# An antibody Fv against PemK: side chains at the interface

The target was the growth inhibitor PemK from Actinomycetota, possibly a single domain of it, and the binder was an antibody Fv. All structures and binding effects described here were computed, and none was measured.

Target sequence: MRGDVYQLRAPRDARGHEQQGRRFAVVVQADDFDMLSTWMVAPTSTSARPATFRPVIERDGTATRVLVEQTSAVDPTRLGEQVGRLSFEEQRAIDAALRLLLAL

Starting design: VH: QITLKESGPTLVKPTQTLTLTCTVSGFSVADLNIHWIRQPPGKALEWLGVIELGGRKVYNAAFMSRLTITKDNSKNQVVLTMNNMDPVDTATYYCARKDFMVYFLVYWGQGTLVTVSS VL: DIQMTQSPSSLSASVGDRVTITCKASQDIDDDLAWYQQKPGKAPKLLIYDASSRATGVPDRFSGSGYGTDFTFTISSLQPEDIATYFCQQDFDTPYTFGQGTKLEIK

Co-folded model of the target and the binder:
Amino acid sequence: MRGDVYQLRAPRDARGHEQQGRRFAVVVQADDFDMLSTWMVAPTSTSARPATFRPVIERDGTATRVLVEQTSAVDPTRLGEQVGRLSFEEQRAIDAALRLLLAL
Amino acid sequence: QITLKESGPTLVKPTQTLTLTCTVSGFSVADLNIHWIRQPPGKALEWLGVIELGGRKVYNAAFMSRLTITKDNSKNQVVLTMNNMDPVDTATYYCARKDFMVYFLVYWGQGTLVTVSS
Amino acid sequence: DIQMTQSPSSLSASVGDRVTITCKASQDIDDDLAWYQQKPGKAPKLLIYDASSRATGVPDRFSGSGYGTDFTFTISSLQPEDIATYFCQQDFDTPYTFGQGTKLEIK
Repeated sequence: MRGDVYQLRAPRDARGHEQQGRRFAVVVQADDFDMLSTWMVAPTSTSARPATFRPVIERDGTATRVLVEQTSAVDPTRLGEQVGRLSFEEQRAIDAALRLLLAL
Repeated sequence: QITLKESGPTLVKPTQTLTLTCTVSGFSVADLNIHWIRQPPGKALEWLGVIELGGRKVYNAAFMSRLTITKDNSKNQVVLTMNNMDPVDTATYYCARKDFMVYFLVYWGQGTLVTVSS
Repeated sequence: DIQMTQSPSSLSASVGDRVTITCKASQDIDDDLAWYQQKPGKAPKLLIYDASSRATGVPDRFSGSGYGTDFTFTISSLQPEDIATYFCQQDFDTPYTFGQGTKLEIK
């Protein structure tokens, strides 16, 4: 569960929240909390500027950045297909980004 | 490079069960979401369902009562089973997967035509 | 289910012509739309994804636009090898659905 990567769907809000193109979501919450009605996820972007709190992950030889500073709660029914899972080293990089951003 | 190949019978009698196999080469099926799509002659493509890398299955509700998709990681295969075939189920059947970056169906098998007739 | 209505169903044009095909969704699908090319006896080939992004290796003459319900696919200068059927597909919600196709022929 933590470190699972899902397709991120745009909100179905009538206000028409605009999606920033093709994005994915990385589950960042601890597995013990998977029964909650919402999940904490960080979106990805291939066009985001580099930052120490934006770890790079790789899928199919293609790199993308995890926008850990944009971690939010989502209804898991709004997540699409599971597209992968982070490696151990990628998960450690997410951990480091969270500690940095939260002053832990 | 990733390849997918559908195999199975090309002729099925009405009421019989269709079983098609998608064999994946060049990549582990354990790490893939495999979709099944069909195309009746001269008609639009119809999405049937997907089996995800974690084992979750999502079926098109129109076929859900007759459709089963399973995965065999040891054989690197995905299997489609469709019960109670009818002549309207005559179609070319494809297995396919999405590209991670693009996240639309990019890798398709060549397709196999299945004819349902007496 | 989200219905994808494609127009026209067939089209005849000359080499060098600008070709436009439209696709309308029965509900808002943001930009979760793809365009495929299918030649006889072949599987579909992805040309455009996320409404406007060209897939790898796709020539610049192919383009797409749109957001919400109304989408347009354009071939800026038709080439002989572009004879095919073209489909839109939504990826917003399951079941994923396809347009009925536009058969493109050269005059």

Residues are numbered sequentially along each chain, and those of the antibody are marked heavy or light.

The starting design sat on a patch of strands and loops, mainly through its heavy chain. In CDR-H3, heavy F100 rested against target F24, R59 and V83, while heavy L53 of CDR-H2 lay along target Q82, V83 and G84. Target E81 formed a salt bridge with heavy K98 and hydrogen bonds with heavy N33, H35 and Y103 and light Y96. Other salt bridges joined heavy R97 to target D60 and light D50 to target R22.

## 1. Heavy L32H

With heavy L32H, in CDR-H1, predicted binding was greatly improved. The leucine had made no lasting contact, and the histidine only grazed target R59 and D60. A polar ring plausibly suited these charged neighbours better, and later models showed it hydrogen bonding to target D60, although such light contact does not fully explain the size of the gain. The change was carried forward.

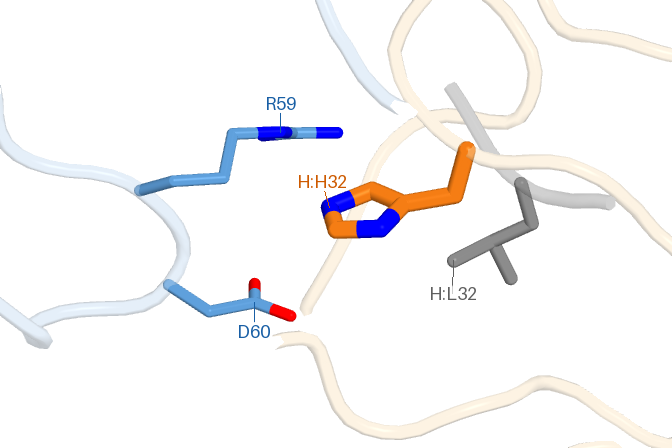
Heavy L32H beside target R59 and D60, with the old side chain in gray, the new one in orange and target residues in blue. Each close-up shows one of several predicted models, with close polar atoms joined by dashes; a bond that most other predictions lack is treated as absent in the text.

## 2. Light D50I

Light D50I, in CDR-L2, left predicted binding essentially unchanged. The aspartate's salt bridge to target R22 gave way to isoleucine packing against the same residue. Arginine offers a hydrocarbon stem as well as a charge, so one kind of contact may have compensated for the other. The aspartate was retained.

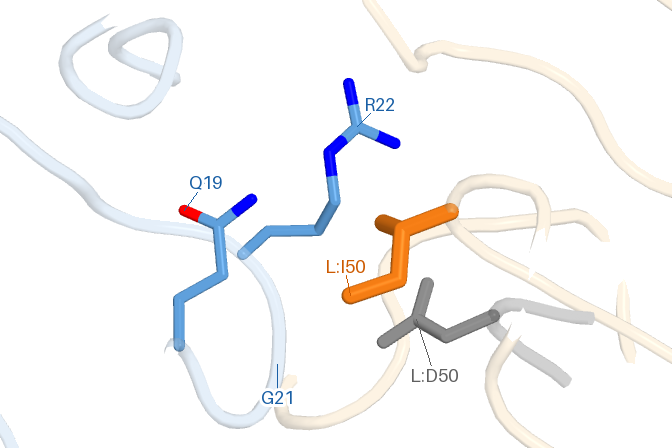
Light D50I with target Q19, G21 and R22.

## 3. Heavy Y103Q

Heavy Y103Q, in CDR-H3, was expected to give a stronger binder. The tyrosine had pressed against target Q7, R22, F24, E81 and V83 and hydrogen bonded to E81. Glutamine kept the packing with target Q7, R22 and F24 and hydrogen bonded to Q7 instead. A well-placed amide was apparently worth more than the ring's broader coverage, and this became the best design so far.

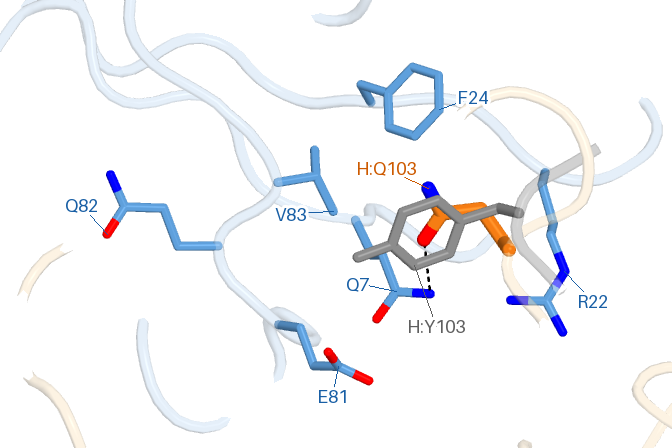
Heavy Y103Q among target Q7, R22, F24, E81 and V83.

## 4. Light D28E

Predicted binding stayed about the same after light D28E, in CDR-L1. The aspartate had no stable partner, and the longer glutamate just reached target R12 without forming a salt bridge. Elsewhere, heavy H32 lost its hydrogen bond to target D60. The change was not kept.

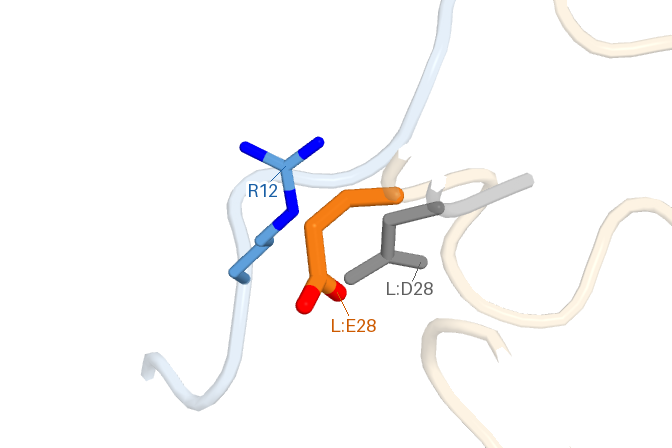
Light D28E near target R12.

## 5. Heavy F100E

Heavy F100E, in CDR-H3, was expected to hurt binding severely. In the best design so far, the phenyl ring lay against target F24, R59, D60, T62 and V83, whereas glutamate merely brushed D60. The antibody shifted, losing the salt bridge from heavy R97 to target D60 and the packing of heavy L53 against target V83. New polar contacts with target Q82 and R85 did not compensate. The likely cause was the loss of the ring, perhaps aggravated by placing an acid near target D60. Phenylalanine stayed.

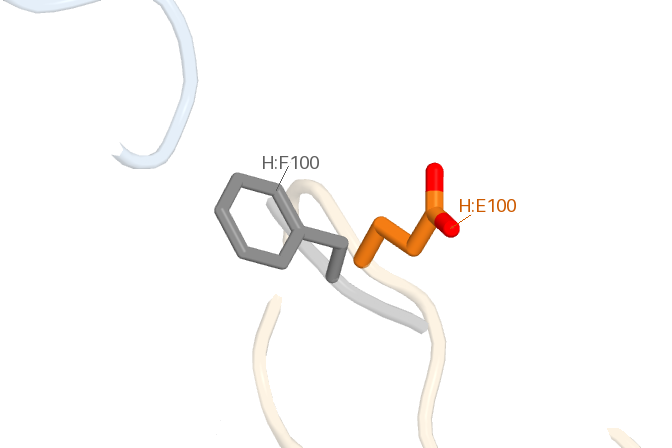
Heavy F100E, with the old binder laid onto the new pose.

## 6. Heavy H32K

Heavy H32K made no appreciable difference to predicted binding. The histidine's hydrogen bond to target D60 became a salt bridge from lysine. Taken with the first trial, this suggested that the position benefited from a polar partner for that aspartate, with no extra reward for a full positive charge. Histidine remained in place.

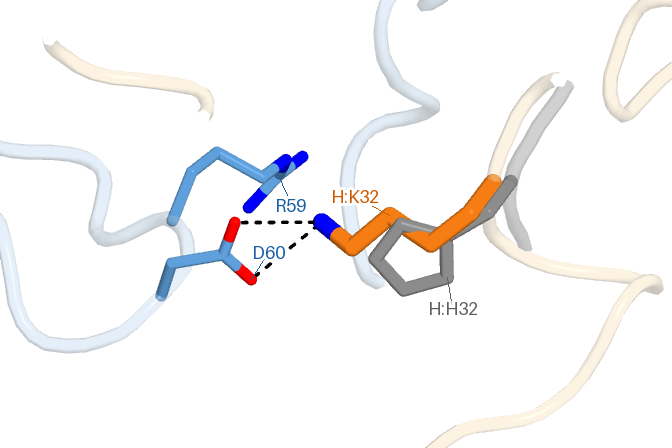
Heavy H32K beside target R59 and D60.

## 7. Heavy M101L

The variant carrying heavy M101L, in CDR-H3, was expected to bind about as well as the best design so far. Methionine had rested on target T62, which leucine scarcely reached, and heavy H32 went from hydrogen bonding with target D60 to simply lying against it. The methionine's packing therefore seemed to contribute little. Leucine was not adopted.

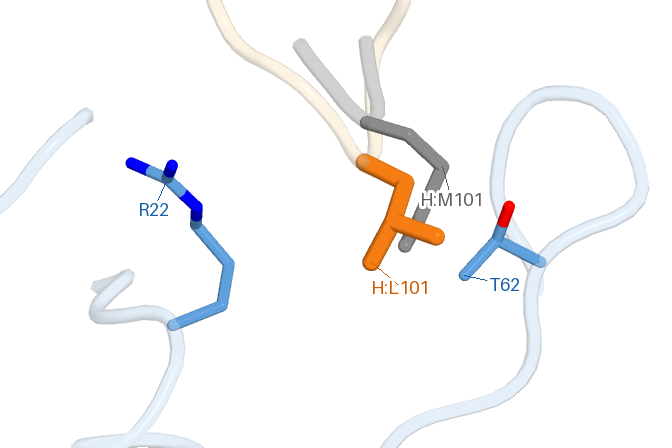
Heavy M101L with target R22 and T62.

## 8. Heavy L53S

Predicted binding was much weaker with heavy L53S, in CDR-H2. Leucine had covered target Q82, V83 and G84, but serine made only glancing contact with Q82 and G84. Heavy E52 also stopped packing against target E81, though heavy V102 gained a backbone hydrogen bond to target R22. Serine was probably too small and polar to shield this stretch from water, and the change was discarded.

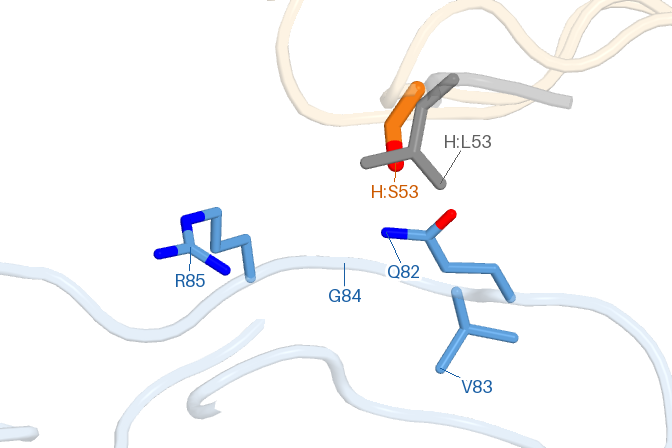
Heavy L53S along target Q82, V83, G84 and R85.

## 9. Heavy F100M

Heavy F100M sharply reduced predicted binding. Methionine kept contact with target D60 but gave up target F24, R59, T62 and V83. The bonds from heavy H32 and R97 to target D60 also disappeared, as did the packing of heavy Q103 against target F24. Hydrophobic character alone thus appeared insufficient: a flat, rigid ring may both fill the site and steady its neighbours. Phenylalanine was again retained.

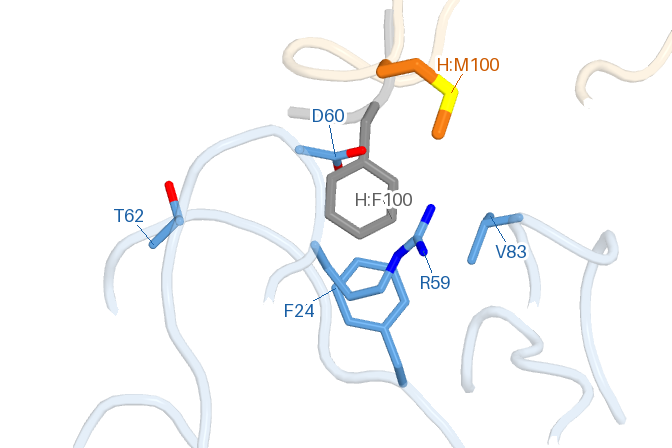
Heavy F100M among target F24, R59, D60, T62 and V83.

## 10. Heavy F104E

Heavy F104E, in CDR-H3, was expected neither to help nor to hurt. The phenylalanine had leaned on target R22, and glutamate found no lasting contact, even with that oppositely charged residue. A close approach between the acids light D91 and target E81 also vanished. Either this ring mattered little or the relief of repulsion offset its loss. The change was set aside.

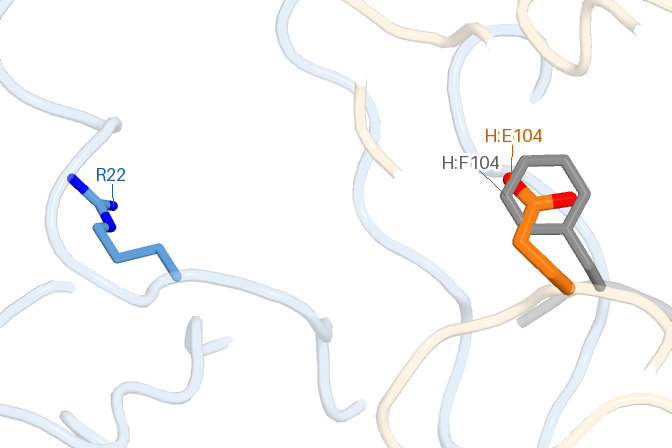
Heavy F104E near target R22.

## 11. Heavy Q103V

With heavy Q103V, the design was expected to be a weaker binder. Valine still lay against target Q7, R22 and F24, but its side chain could not hydrogen bond to Q7. Since the packing partners were the same, the missing bond was the likeliest cause. Glutamine was kept.

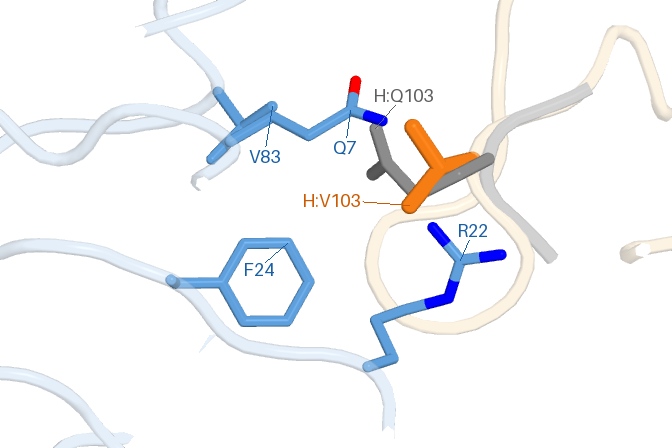
Heavy Q103V with target Q7, R22, F24 and V83.

## 12. Light D93E

After light D93E, in CDR-L3, predicted binding was effectively unchanged. The aspartate had only skimmed target R9, and glutamate made no persistent contact. With the charge preserved at a marginal position, there was probably little to gain or lose. The best design so far stood.

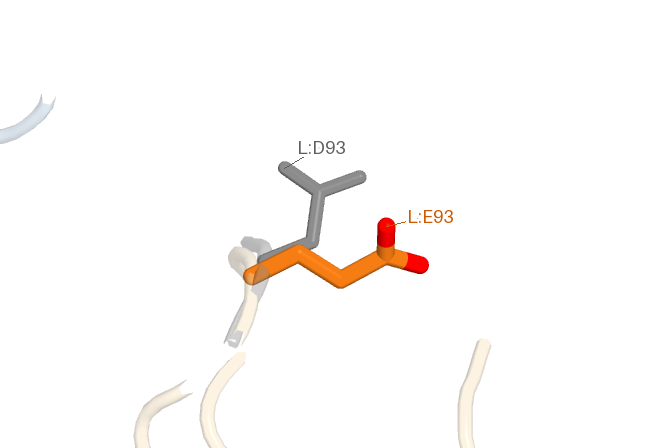
Light D93E, with no target residue close enough to be drawn.

## 13. Heavy Q103S

Heavy Q103S reduced predicted binding. Serine preserved the hydrogen bond to target Q7 and the contact with target R22, but no longer packed against target Q7 or F24. Among several nearby adjustments, heavy F100 lost contact with target F24 and heavy L53 with target V83. Valine had supplied packing without the bond, and serine the bond with less packing, which suggested that glutamine's advantage lay in providing both. Serine was not carried forward.

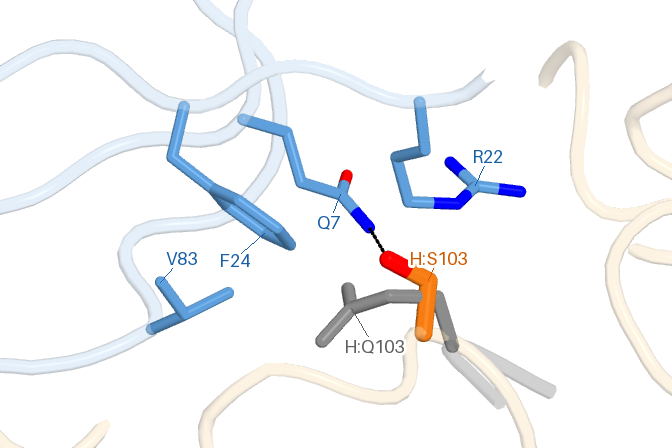
Heavy Q103S with target Q7, R22, F24 and V83.

## 14. Heavy M101D

Heavy M101D was expected to help binding. Like methionine, aspartate rested against target T62, but it added a salt bridge and a backbone hydrogen bond to target R23. Where leucine had offered only another nonpolar group, the acid engaged a nearby positive charge, which probably accounted for the gain. This became the best design so far.

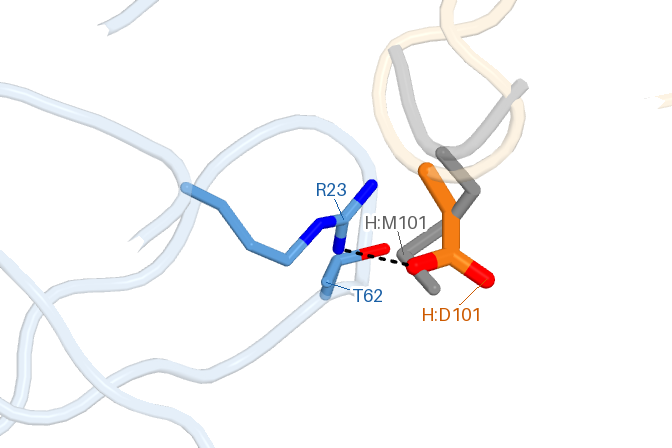
Heavy M101D beside target R23 and T62.

## 15. Heavy F100Y

Predicted binding was weaker with heavy F100Y. Tyrosine held on to target R59, T62 and V83 but lost F24 and D60. Heavy D101 also exchanged its bonds to target R23 for a hydrogen bond to target T62. The predicted penalty was milder than with glutamate or methionine, consistent with a preference for a ring, but accommodating the hydroxyl may have disturbed the loop. The change was not kept.

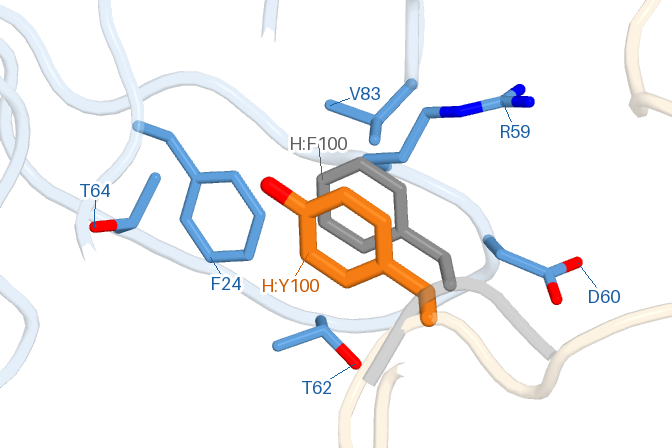
Heavy F100Y among target F24, R59, D60, T62, T64 and V83.

## The final design and what the target favors

The best design overall carried heavy L32H, Y103Q and M101D with an unaltered light chain. Its predicted binding was far stronger than that of the start, and its interface was modelled with confidence.

Final design: VH: QITLKESGPTLVKPTQTLTLTCTVSGFSVADHNIHWIRQPPGKALEWLGVIELGGRKVYNAAFMSRLTITKDNSKNQVVLTMNNMDPVDTATYYCARKDFDVQFLVYWGQGTLVTVSS VL: DIQMTQSPSSLSASVGDRVTITCKASQDIDDDLAWYQQKPGKAPKLLIYDASSRATGVPDRFSGSGYGTDFTFTISSLQPEDIATYFCQQDFDTPYTFGQGTKLEIK

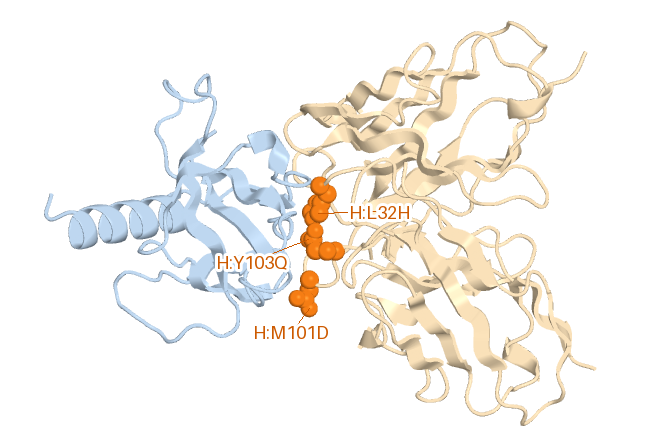
The whole final complex, with the target in pale blue, the binder in pale orange and the side chains that differ from the start as orange spheres.

The predictions favored two nonpolar anchors: phenylalanine at heavy 100, against target F24, V83 and their neighbours, and leucine at heavy 53, over target Q82 to G84. Around these they favored polar side chains matched to a particular partner: histidine or lysine at heavy 32 near target D60, aspartate at heavy 101 for target R23, and glutamine at heavy 103 to bond with target Q7 while reaching F24. Heavy N33, H35 and K98 and light Y96 still held target E81, and heavy R97 still paired with target D60, though no trial tested those positions.

Substitutions at light 28, 50 and 93 and heavy 104 made little predicted difference. The changes to avoid, according to the predictions, were replacing the phenylalanine at heavy 100, even with tyrosine, shrinking heavy 53 to a small polar residue, and giving up either the hydrogen bond or the packing at heavy 103.